Target, the ferric uptake regulator: MSEAEEYQHALDILHQNHVRLTSQRKLILNYLVTHHTHPSVEMIYDDLQDTDASISIATIYNTLNLLIDQHLVIELSNGDGSTHYDYFGNPHFHVVCDRCGKITDVFDDEYRDMELRLRQVAAKQTEYLVTKSDVEVHGICPECQQKEA

Starting minibinder: RESLERLRRIYRRETRIFRQELRELERDMREAGGNEERRRDIRAALRDAVNGFRMFLRWLFRQLERRARQ

Modelled complex:
Amino acid sequence: MSEAEEYQHALDILHQNHVRLTSQRKLILNYLVTHHTHPSVEMIYDDLQDTDASISIATIYNTLNLLIDQHLVIELSNGDGSTHYDYFGNPHFHVVCDRCGKITDVFDDEYRDMELRLRQVAAKQTEYLVTKSDVEVHGICPECQQKEA
Amino acid sequence: RESLERLRRIYRRETRIFRQELRELERDMREAGGNEERRRDIRAALRDAVNGFRMFLRWLFRQLERRARQ
């Protein structure tokens, strides 16, 4: 999915949940979709000054909190206690059939919460700055199950 | 690290923006009259503005703590 498609997908999710974005909040969302640097509030503030100098730190926090509530952004802790943010707008995992090799994509709202918990556990146990996770579930698809019957 | 002068400029600018938002919301509330849906939207915007400024103040406090540790 291209960054433009990812941005539009995020807008569609927000619209479905009756969340209104101002033009400034749209700039912040687009920044997060297009920058894979895990930015802090300071980085977002500094980088957006050239685009719209009227964007305030308060607006950035409000936008981040809104996007976290909508599961489009996750909060990451740095080793020094500073907070960084990552766009998380369309997480998915794969289910693989061990018999025929079929791969099925699973998109689920509960997966967002599960992936967040996985990232938190990994970070706590390893002290990594966790940036991404990828999940693969294995099983036997319905067609293969019926062939064995 | 942020210099103290830069932090003061940011604080003044954030406070001015917040005060402008509050004045606009107060005006909007007066203009809404008895329109309950409009009033509900304005109250939500007020809560949003207050929360954002609170988070800014927390950010500012952390910057001042970092500076004090130097």
């Amino acid at each position: 999915m291209s960054e433009a498609e990812e941005y539009q997908h995020a807008l569609d999710i927000l619209h479905q949940n009756h969340v209104r974005l101002t033009s400034q909040r749209k700039l912040i969302l687009n920044y997060l979709v297009t920058h894979h640097t895990h930015p802090s509030v300071e980085m977002i503030y500094d980088d957006l000054q050239d685009t719209d100098a009227s964007i305030s730190i308060a607006t950035i926090y409000n936008t981040l909190n809104l996007l976290i509530d909508q599961h489009l952004v996750i909060e990451l802790s740095n080793g020094d206690g500073s907070t960084h943010y990552d766009y998380f707008g369309n997480p998915h995992f794969h289910v693989v059939c061990d018999r025929c090799g079929k791969i099925t994509d699973v998109f689920d709202d509960e997966y967002r919460d599960m992936e967040l918990r996985l990232r938190q556990v990994a970070a706590k146990q390893t002290e990594y700055l966790v940036t991404k996770s990828d999940v693969e579930v294995h099983g036997i698809c319905p067609e293969c199950q019926q062939k064995e019957a | 690290r942020e210099s103290l002068e830069r932090l003061r400029r940011i604080y003044r600018r954030e406070t001015r923006i917040f005060r402008q938002e509050l004045r606009e919301l107060e005006r909007d509330m007066r203009e809404a009259g008895g329109n309950e849906e409009r009033r509900r939207d304005i109250r939500a915007a007020l809560r949003d503005a207050v929360n954002g400024f609170r988070m800014f103040l927390r950010w500012l406090f952390r910057q001042l703590e970092r500076r004090a540790r130097q």

All structures and binding changes described here are computed predictions, not measurements.

## Variant 1

D48P, A49I and G52K alter the binder's helix 2. Asp48 forms a salt bridge with target Arg25 and lies against target Asn62, which Ala49 grazes and with which both Asp48 and Gly52 form backbone hydrogen bonds. Predicted binding is far weaker, and the starting design remains the current lead. No reliable complex emerges. Proline may distort the helix and lysine may crowd the interface, but the edits cannot be separated.

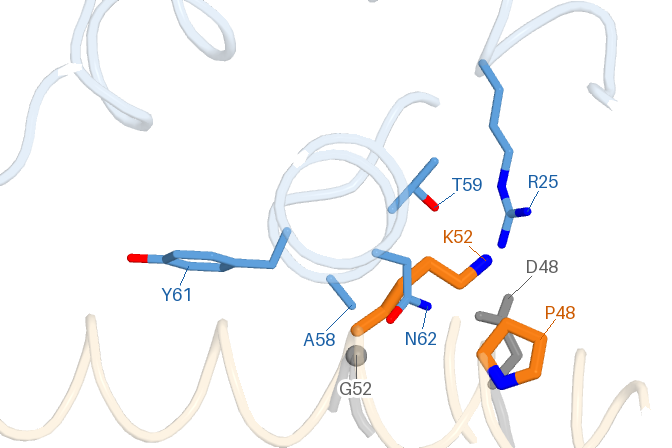
G52K and D48P on the earlier pose near target Arg25 and Asn62, with old side chains gray, new ones orange and target residues blue. Throughout, dashed lines are the polar contacts of just the one model drawn; the text counts only contacts that most of the models share.

## Variant 2

F56D replaces a helix 2 phenylalanine that rests against target Ile57. The calculation strongly disfavors it and cannot place the binder with confidence. A charged carboxylate is probably a poor substitute for an aromatic ring beside this hydrophobic side chain.

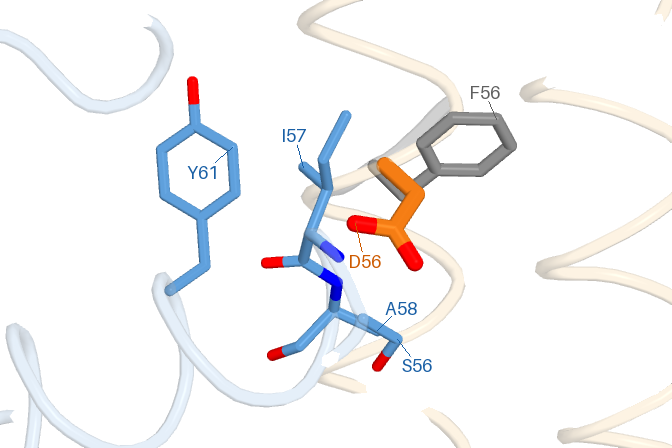
F56D on the earlier pose, near target Ile57 and Tyr61.

## Variant 3

F53I changes a helix 2 residue that only brushes target Ala58. Predicted affinity is about the same, and the edit is not kept. Isoleucine makes the same marginal contact, suggesting that the ring contributes little to the interface.

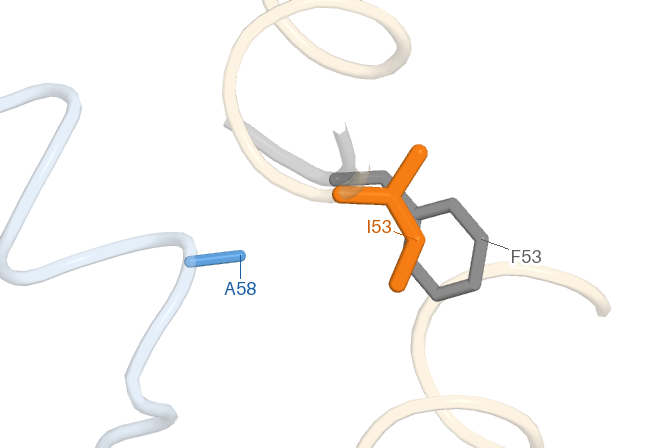
F53I beside target Ala58.

## Variant 4

E14R in helix 1 accompanies F53W and M55L in helix 2. Glu14 lies against target Ser56 and Ile57 and hydrogen-bonds to the target backbone at Ile57 and Ala58. Phe53 grazes target Ala58, and Met55 rests on target Tyr61. Predicted affinity is much lower, with no dependable pose. Arginine cannot accept hydrogen bonds as glutamate does, which may contribute, although either accompanying edit could be responsible.

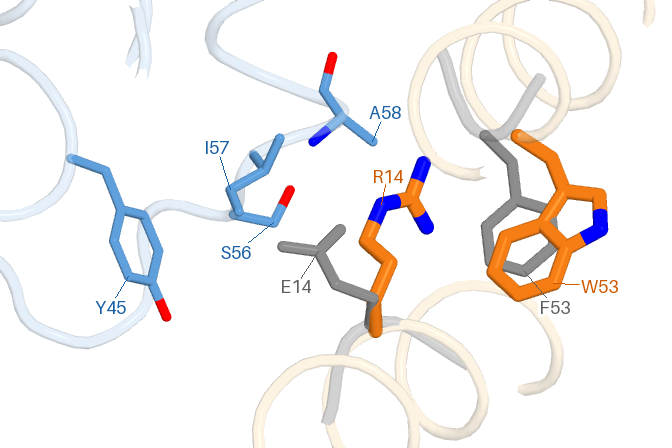
E14R and F53W on the earlier pose, near target Ser56, Ile57 and Ala58.

## Variant 5

N51R lengthens a helix 2 side chain in light contact with target Asn62 and Asn65. The edit is predicted to be harmless but is not carried forward. Arginine skims the same residues, consistent with a tolerant position at the rim of the interface.

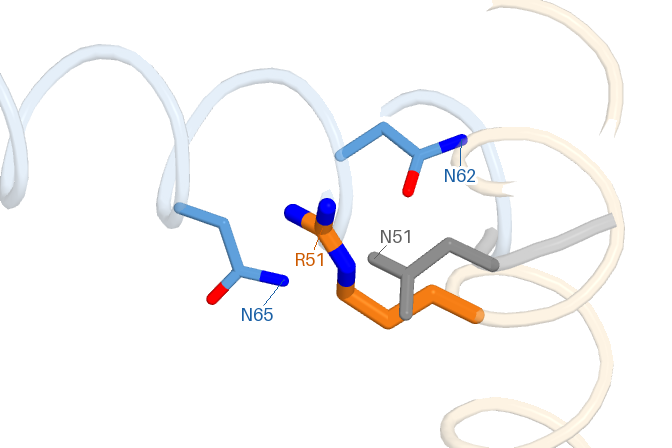
N51R beside target Asn62 and Asn65.

## Variant 6

M55V replaces the helix 2 methionine lying against target Tyr61. Predicted binding is far weaker, and the bound arrangement becomes uncertain. Valine is short, branches close to the backbone and suits helices less well, so it may fail to reach the tyrosine or may unsettle the helix.

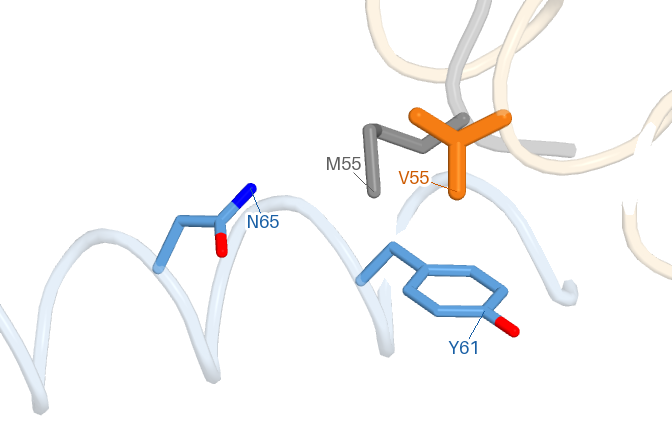
M55V near target Tyr61 and Asn65.

## Variant 7

R6A and E14G in helix 1 are combined with F56I in helix 2. Arg6 forms a salt bridge with target Asp46, Glu14 engages target Ser56 through Ala58, and Phe56 covers target Ile57. The set is predicted to be very harmful, and no reliable pose is found. Trimming several contacting side chains is a plausible cause, and glycine may also loosen helix 1.

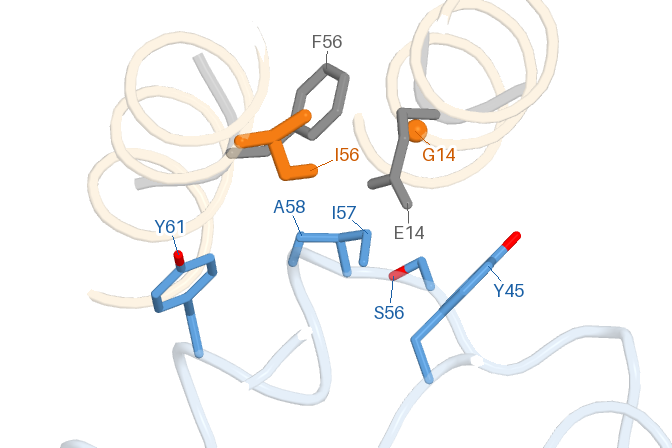
F56I and E14G near target Ser56, Ile57 and Ala58.

## Variant 8

D48E adds a methylene group to the helix 2 residue that pairs with target Arg25 and meets target Asn62 through packing and a backbone hydrogen bond. Predicted binding is stronger, and this variant becomes the current lead. Glu48 makes the same kinds of contact, so these alone do not explain the gain. Its longer side chain may reach the arginine with less strain.

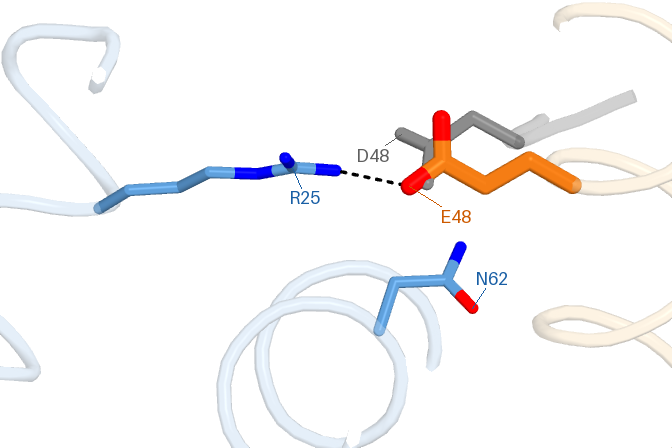
D48E with target Arg25 and Asn62.

## Variant 9

G52P replaces a helix 2 glycine that, in the current lead, lightly touches target Ala58 and Asn62. The edit is predicted to weaken binding greatly, leaving no trustworthy complex. Proline lacks the amide hydrogen that a helix needs and adds bulk, either of which could disturb this close approach.

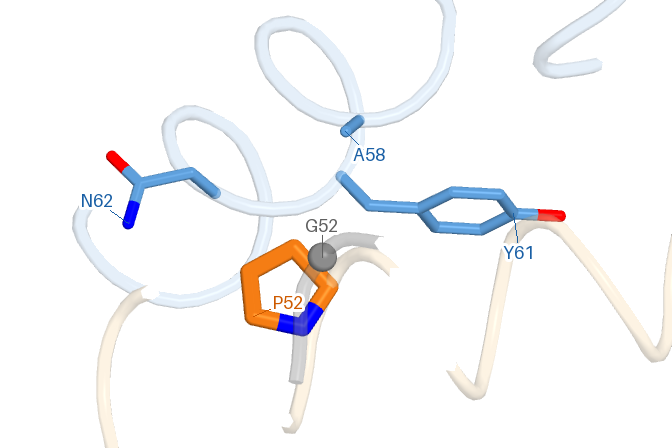
G52P near target Ala58, Tyr61 and Asn62.

## Variant 10

E14S, F53Q and M55Q introduce neutral polar side chains. Beforehand, Glu14 bonds to the target backbone at Ile57 and Ala58, Phe53 brushes target Ala58, and Met55 sits against target Tyr61. Predicted binding is essentially unchanged, and the current lead stays.

Ser14 loses the backbone bonds and Gln53 remains peripheral, while Gln55 still meets target Tyr61 and adds a hydrogen bond to target Asn65. Binder Arg13 gains packing against target Tyr45 and Gln49 and a bond to the latter's backbone, whereas binder Glu48 loses its packing with target Asn62. Gains may offset losses, with unbranched glutamine standing in for methionine.

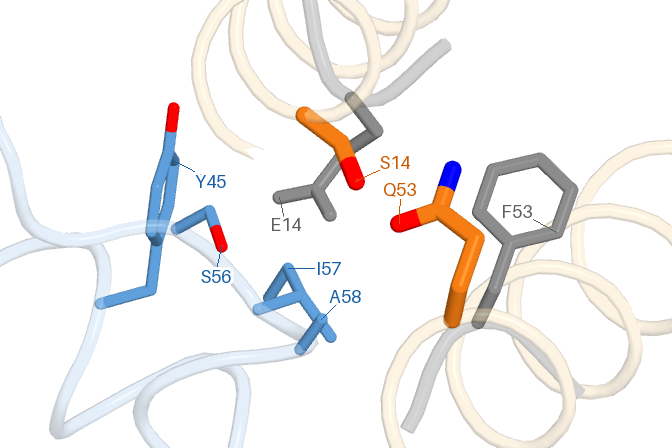
E14S and F53Q near target Ser56, Ile57 and Ala58.

## Variant 11

E37L changes a helix 2 residue with no persistent target contact. The calculation is indifferent, and the edit is dropped. Leucine does not engage the target either, presumably because the position is too distant.

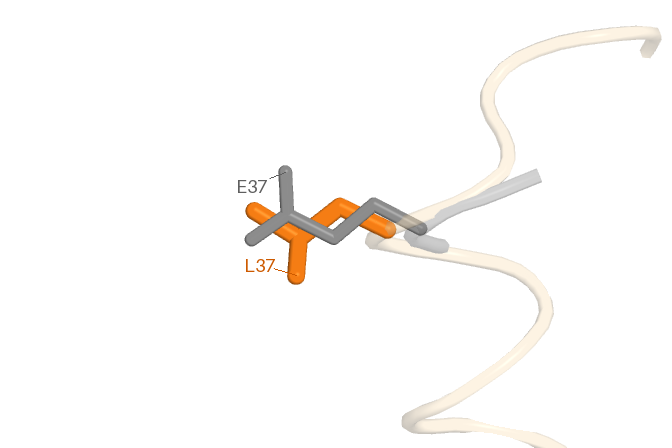
E37L, with no target residue close enough to draw.

## Variant 12

N51R is now made alongside binder Glu48, with Asn51 still grazing target Asn62 and Asn65. Predicted affinity hardly moves, so asparagine is retained. Arg51 does hydrogen-bond to target Asn65 here, but an exposed polar bond may gain little over contact with water.

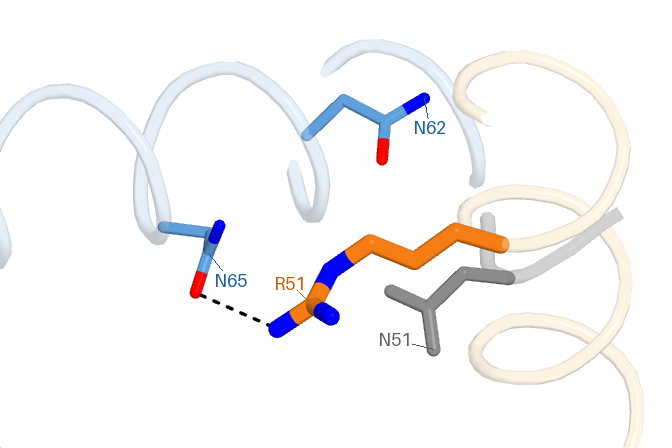
N51R with target Asn62 and Asn65.

## Variant 13

E48D, N51S and R66E all fall in helix 2. Glu48 engages target Arg25 and Asn62, Asn51 skims target Asn62 and Asn65, and Arg66 just reaches target Ser82 in the current lead. Predicted binding is weaker, and the edits are discarded. Asp48 keeps only its backbone bond to target Asn62, Ser51 grazes that same residue, and Glu66 has no stable contact. The lost salt bridge to target Arg25 is a likely contributor, although aspartate made it in the starting design.

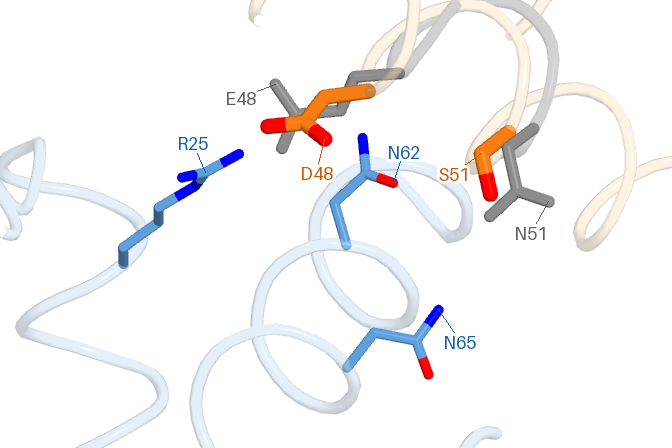
E48D and N51S near target Arg25, Asn62 and Asn65.

## Variant 14

R13H in helix 1 joins E48D and Q63N in helix 2. Arg13 hydrogen-bonds to target Gln49 and the backbone of target Ala53, Glu48 pairs with target Arg25, and Gln63 brushes target Glu42. The calculation disfavors the combination.

His13 keeps the bond to target Ala53 and lies against target Ser54, Asn63 stays marginal, and binder Arg6 gains a salt bridge with target Glu42. Asp48 again loses both the salt bridge and the packing against target Asn62. This suggests that aspartate holds these contacts less dependably, though the other edits may also matter.

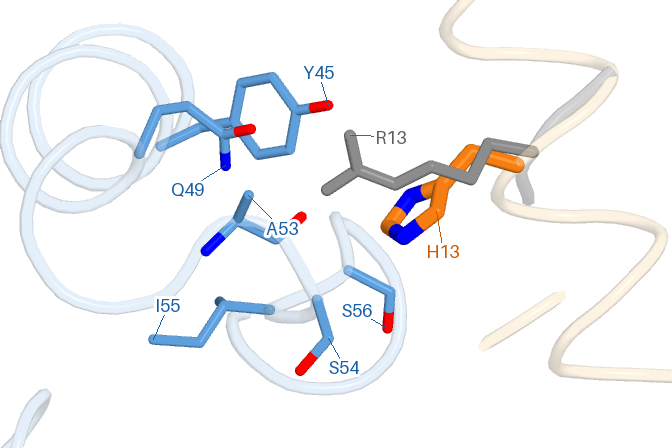
R13H near target Gln49, Ala53 and Ser54.

## Variant 15

R6F, R13Y and M55Y place aromatic rings on both helices. Arg6 pairs with target Asp46, Arg13 bonds to target Gln49 and Ala53, and Met55 contacts target Tyr61. Predicted affinity is far lower, and the binder has no convincing placement. Lost charge pairing and crowding by rigid rings are both plausible, but neither is isolated.

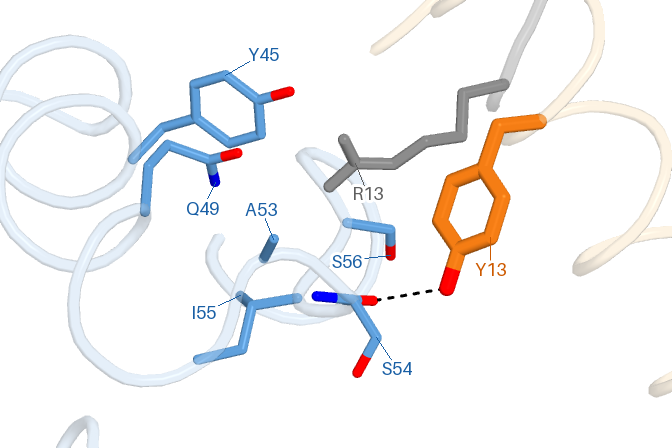
R13Y near target Tyr45, Gln49 and Ala53.

## Variant 16

E2Y in the N-terminal loop, D28E in helix 1 and A45D in helix 2 all replace residues without lasting target contacts. Together they are predicted to strengthen binding, and the variant becomes the current lead. Tyr2 lies against target Glu42 and Asp46 and hydrogen-bonds to the latter. Asp45 forms a salt bridge with target Arg20, while Glu28 stays out of the interface. The new contacts probably account for the gain by extending the binding surface, but their separate shares are unknown.

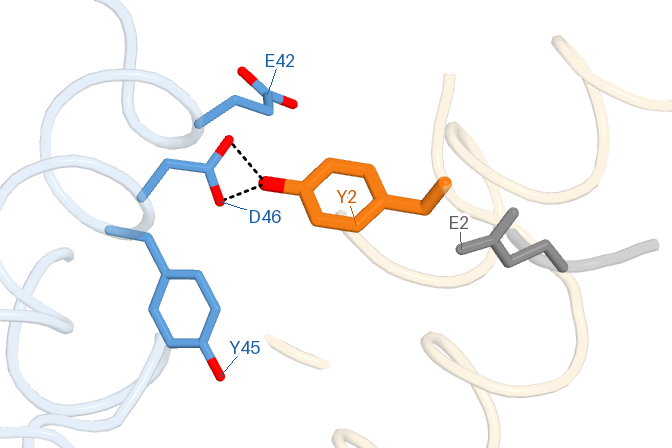
E2Y near target Glu42, Tyr45 and Asp46, with the old binder laid onto the new pose.

## Variant 17

E14D shortens the helix 1 side chain that meets target Ser56 and Ile57 and bonds to the target backbone at Ile57 and Ala58. Predicted binding is about equal, and glutamate is retained. Asp14 keeps the contact with target Ser56 and the bond to target Ile57, while binder Phe56 gains packing against target Ala58. The shorter carboxylate appears to preserve enough of the arrangement.

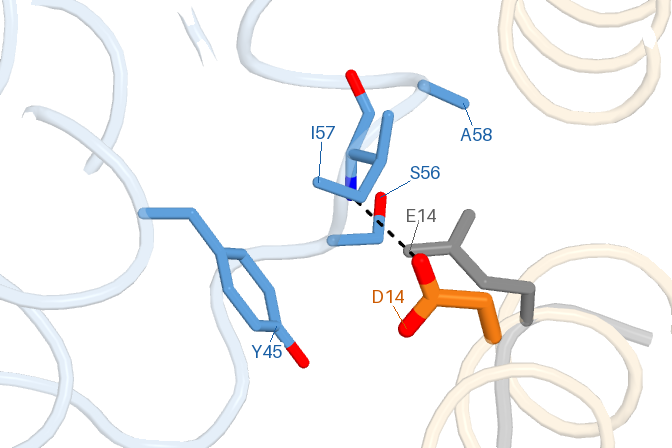
E14D near target Ser56, Ile57 and Ala58.

## Final design and target preferences

The best design is variant 16, which carries E2Y, D28E, A45D and D48E. Its predicted binding is far stronger than that of the starting design, and its interface is modelled with confidence.

Final sequence: RYSLERLRRIYRRETRIFRQELRELEREMREAGGNEERRRDIRADLREAVNGFRMFLRWLFRQLERRARQ

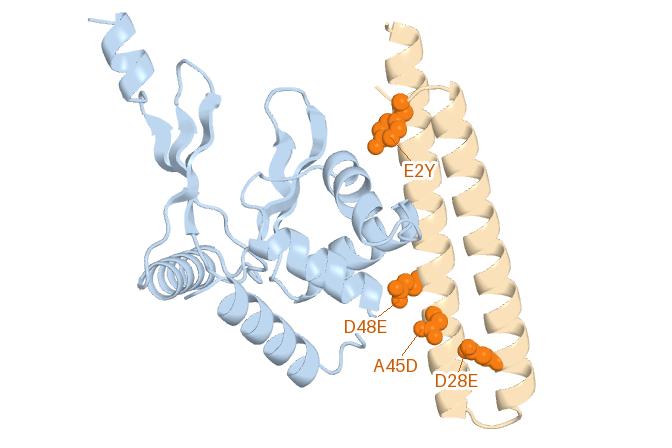
The whole final complex, with the target pale blue, the binder pale orange and side chains that differ from the start as orange spheres.

The predictions favor a binder that covers target Ile57 and Tyr61 with Phe56, Trp59 and a long, unbranched side chain at position 55. Methionine serves there, and glutamine is tolerated alongside other edits. Binder Trp59 is never varied, nor is binder Arg62, which hydrogen-bonds to target Tyr61, so their roles rest on modelled contacts alone.

Around this core, the calculation favors complementary charges. Binder Glu48, preferred over aspartate, pairs with target Arg25, and binder Asp45 with target Arg20. The target's acidic Glu42 and Asp46 are met by binder Arg1, Arg6 and Arg66, together with the hydrogen-bonding Tyr2 and Gln63. Binder Arg13 and Glu14 bond to the target backbone, although position 14 also accepts aspartate and, in combination, serine. The single edits at binder positions 37, 51 and 53 make little predicted difference.

The clearest binder edits to avoid are proline at 52, valine at 55 and aspartate at 56, each predicted to be very harmful alone. Combinations that replace binder Arg6, or that put arginine or glycine at position 14, proline at 48 or lysine at 52, are also strongly disfavored by the calculation, though the responsible edits remain unresolved.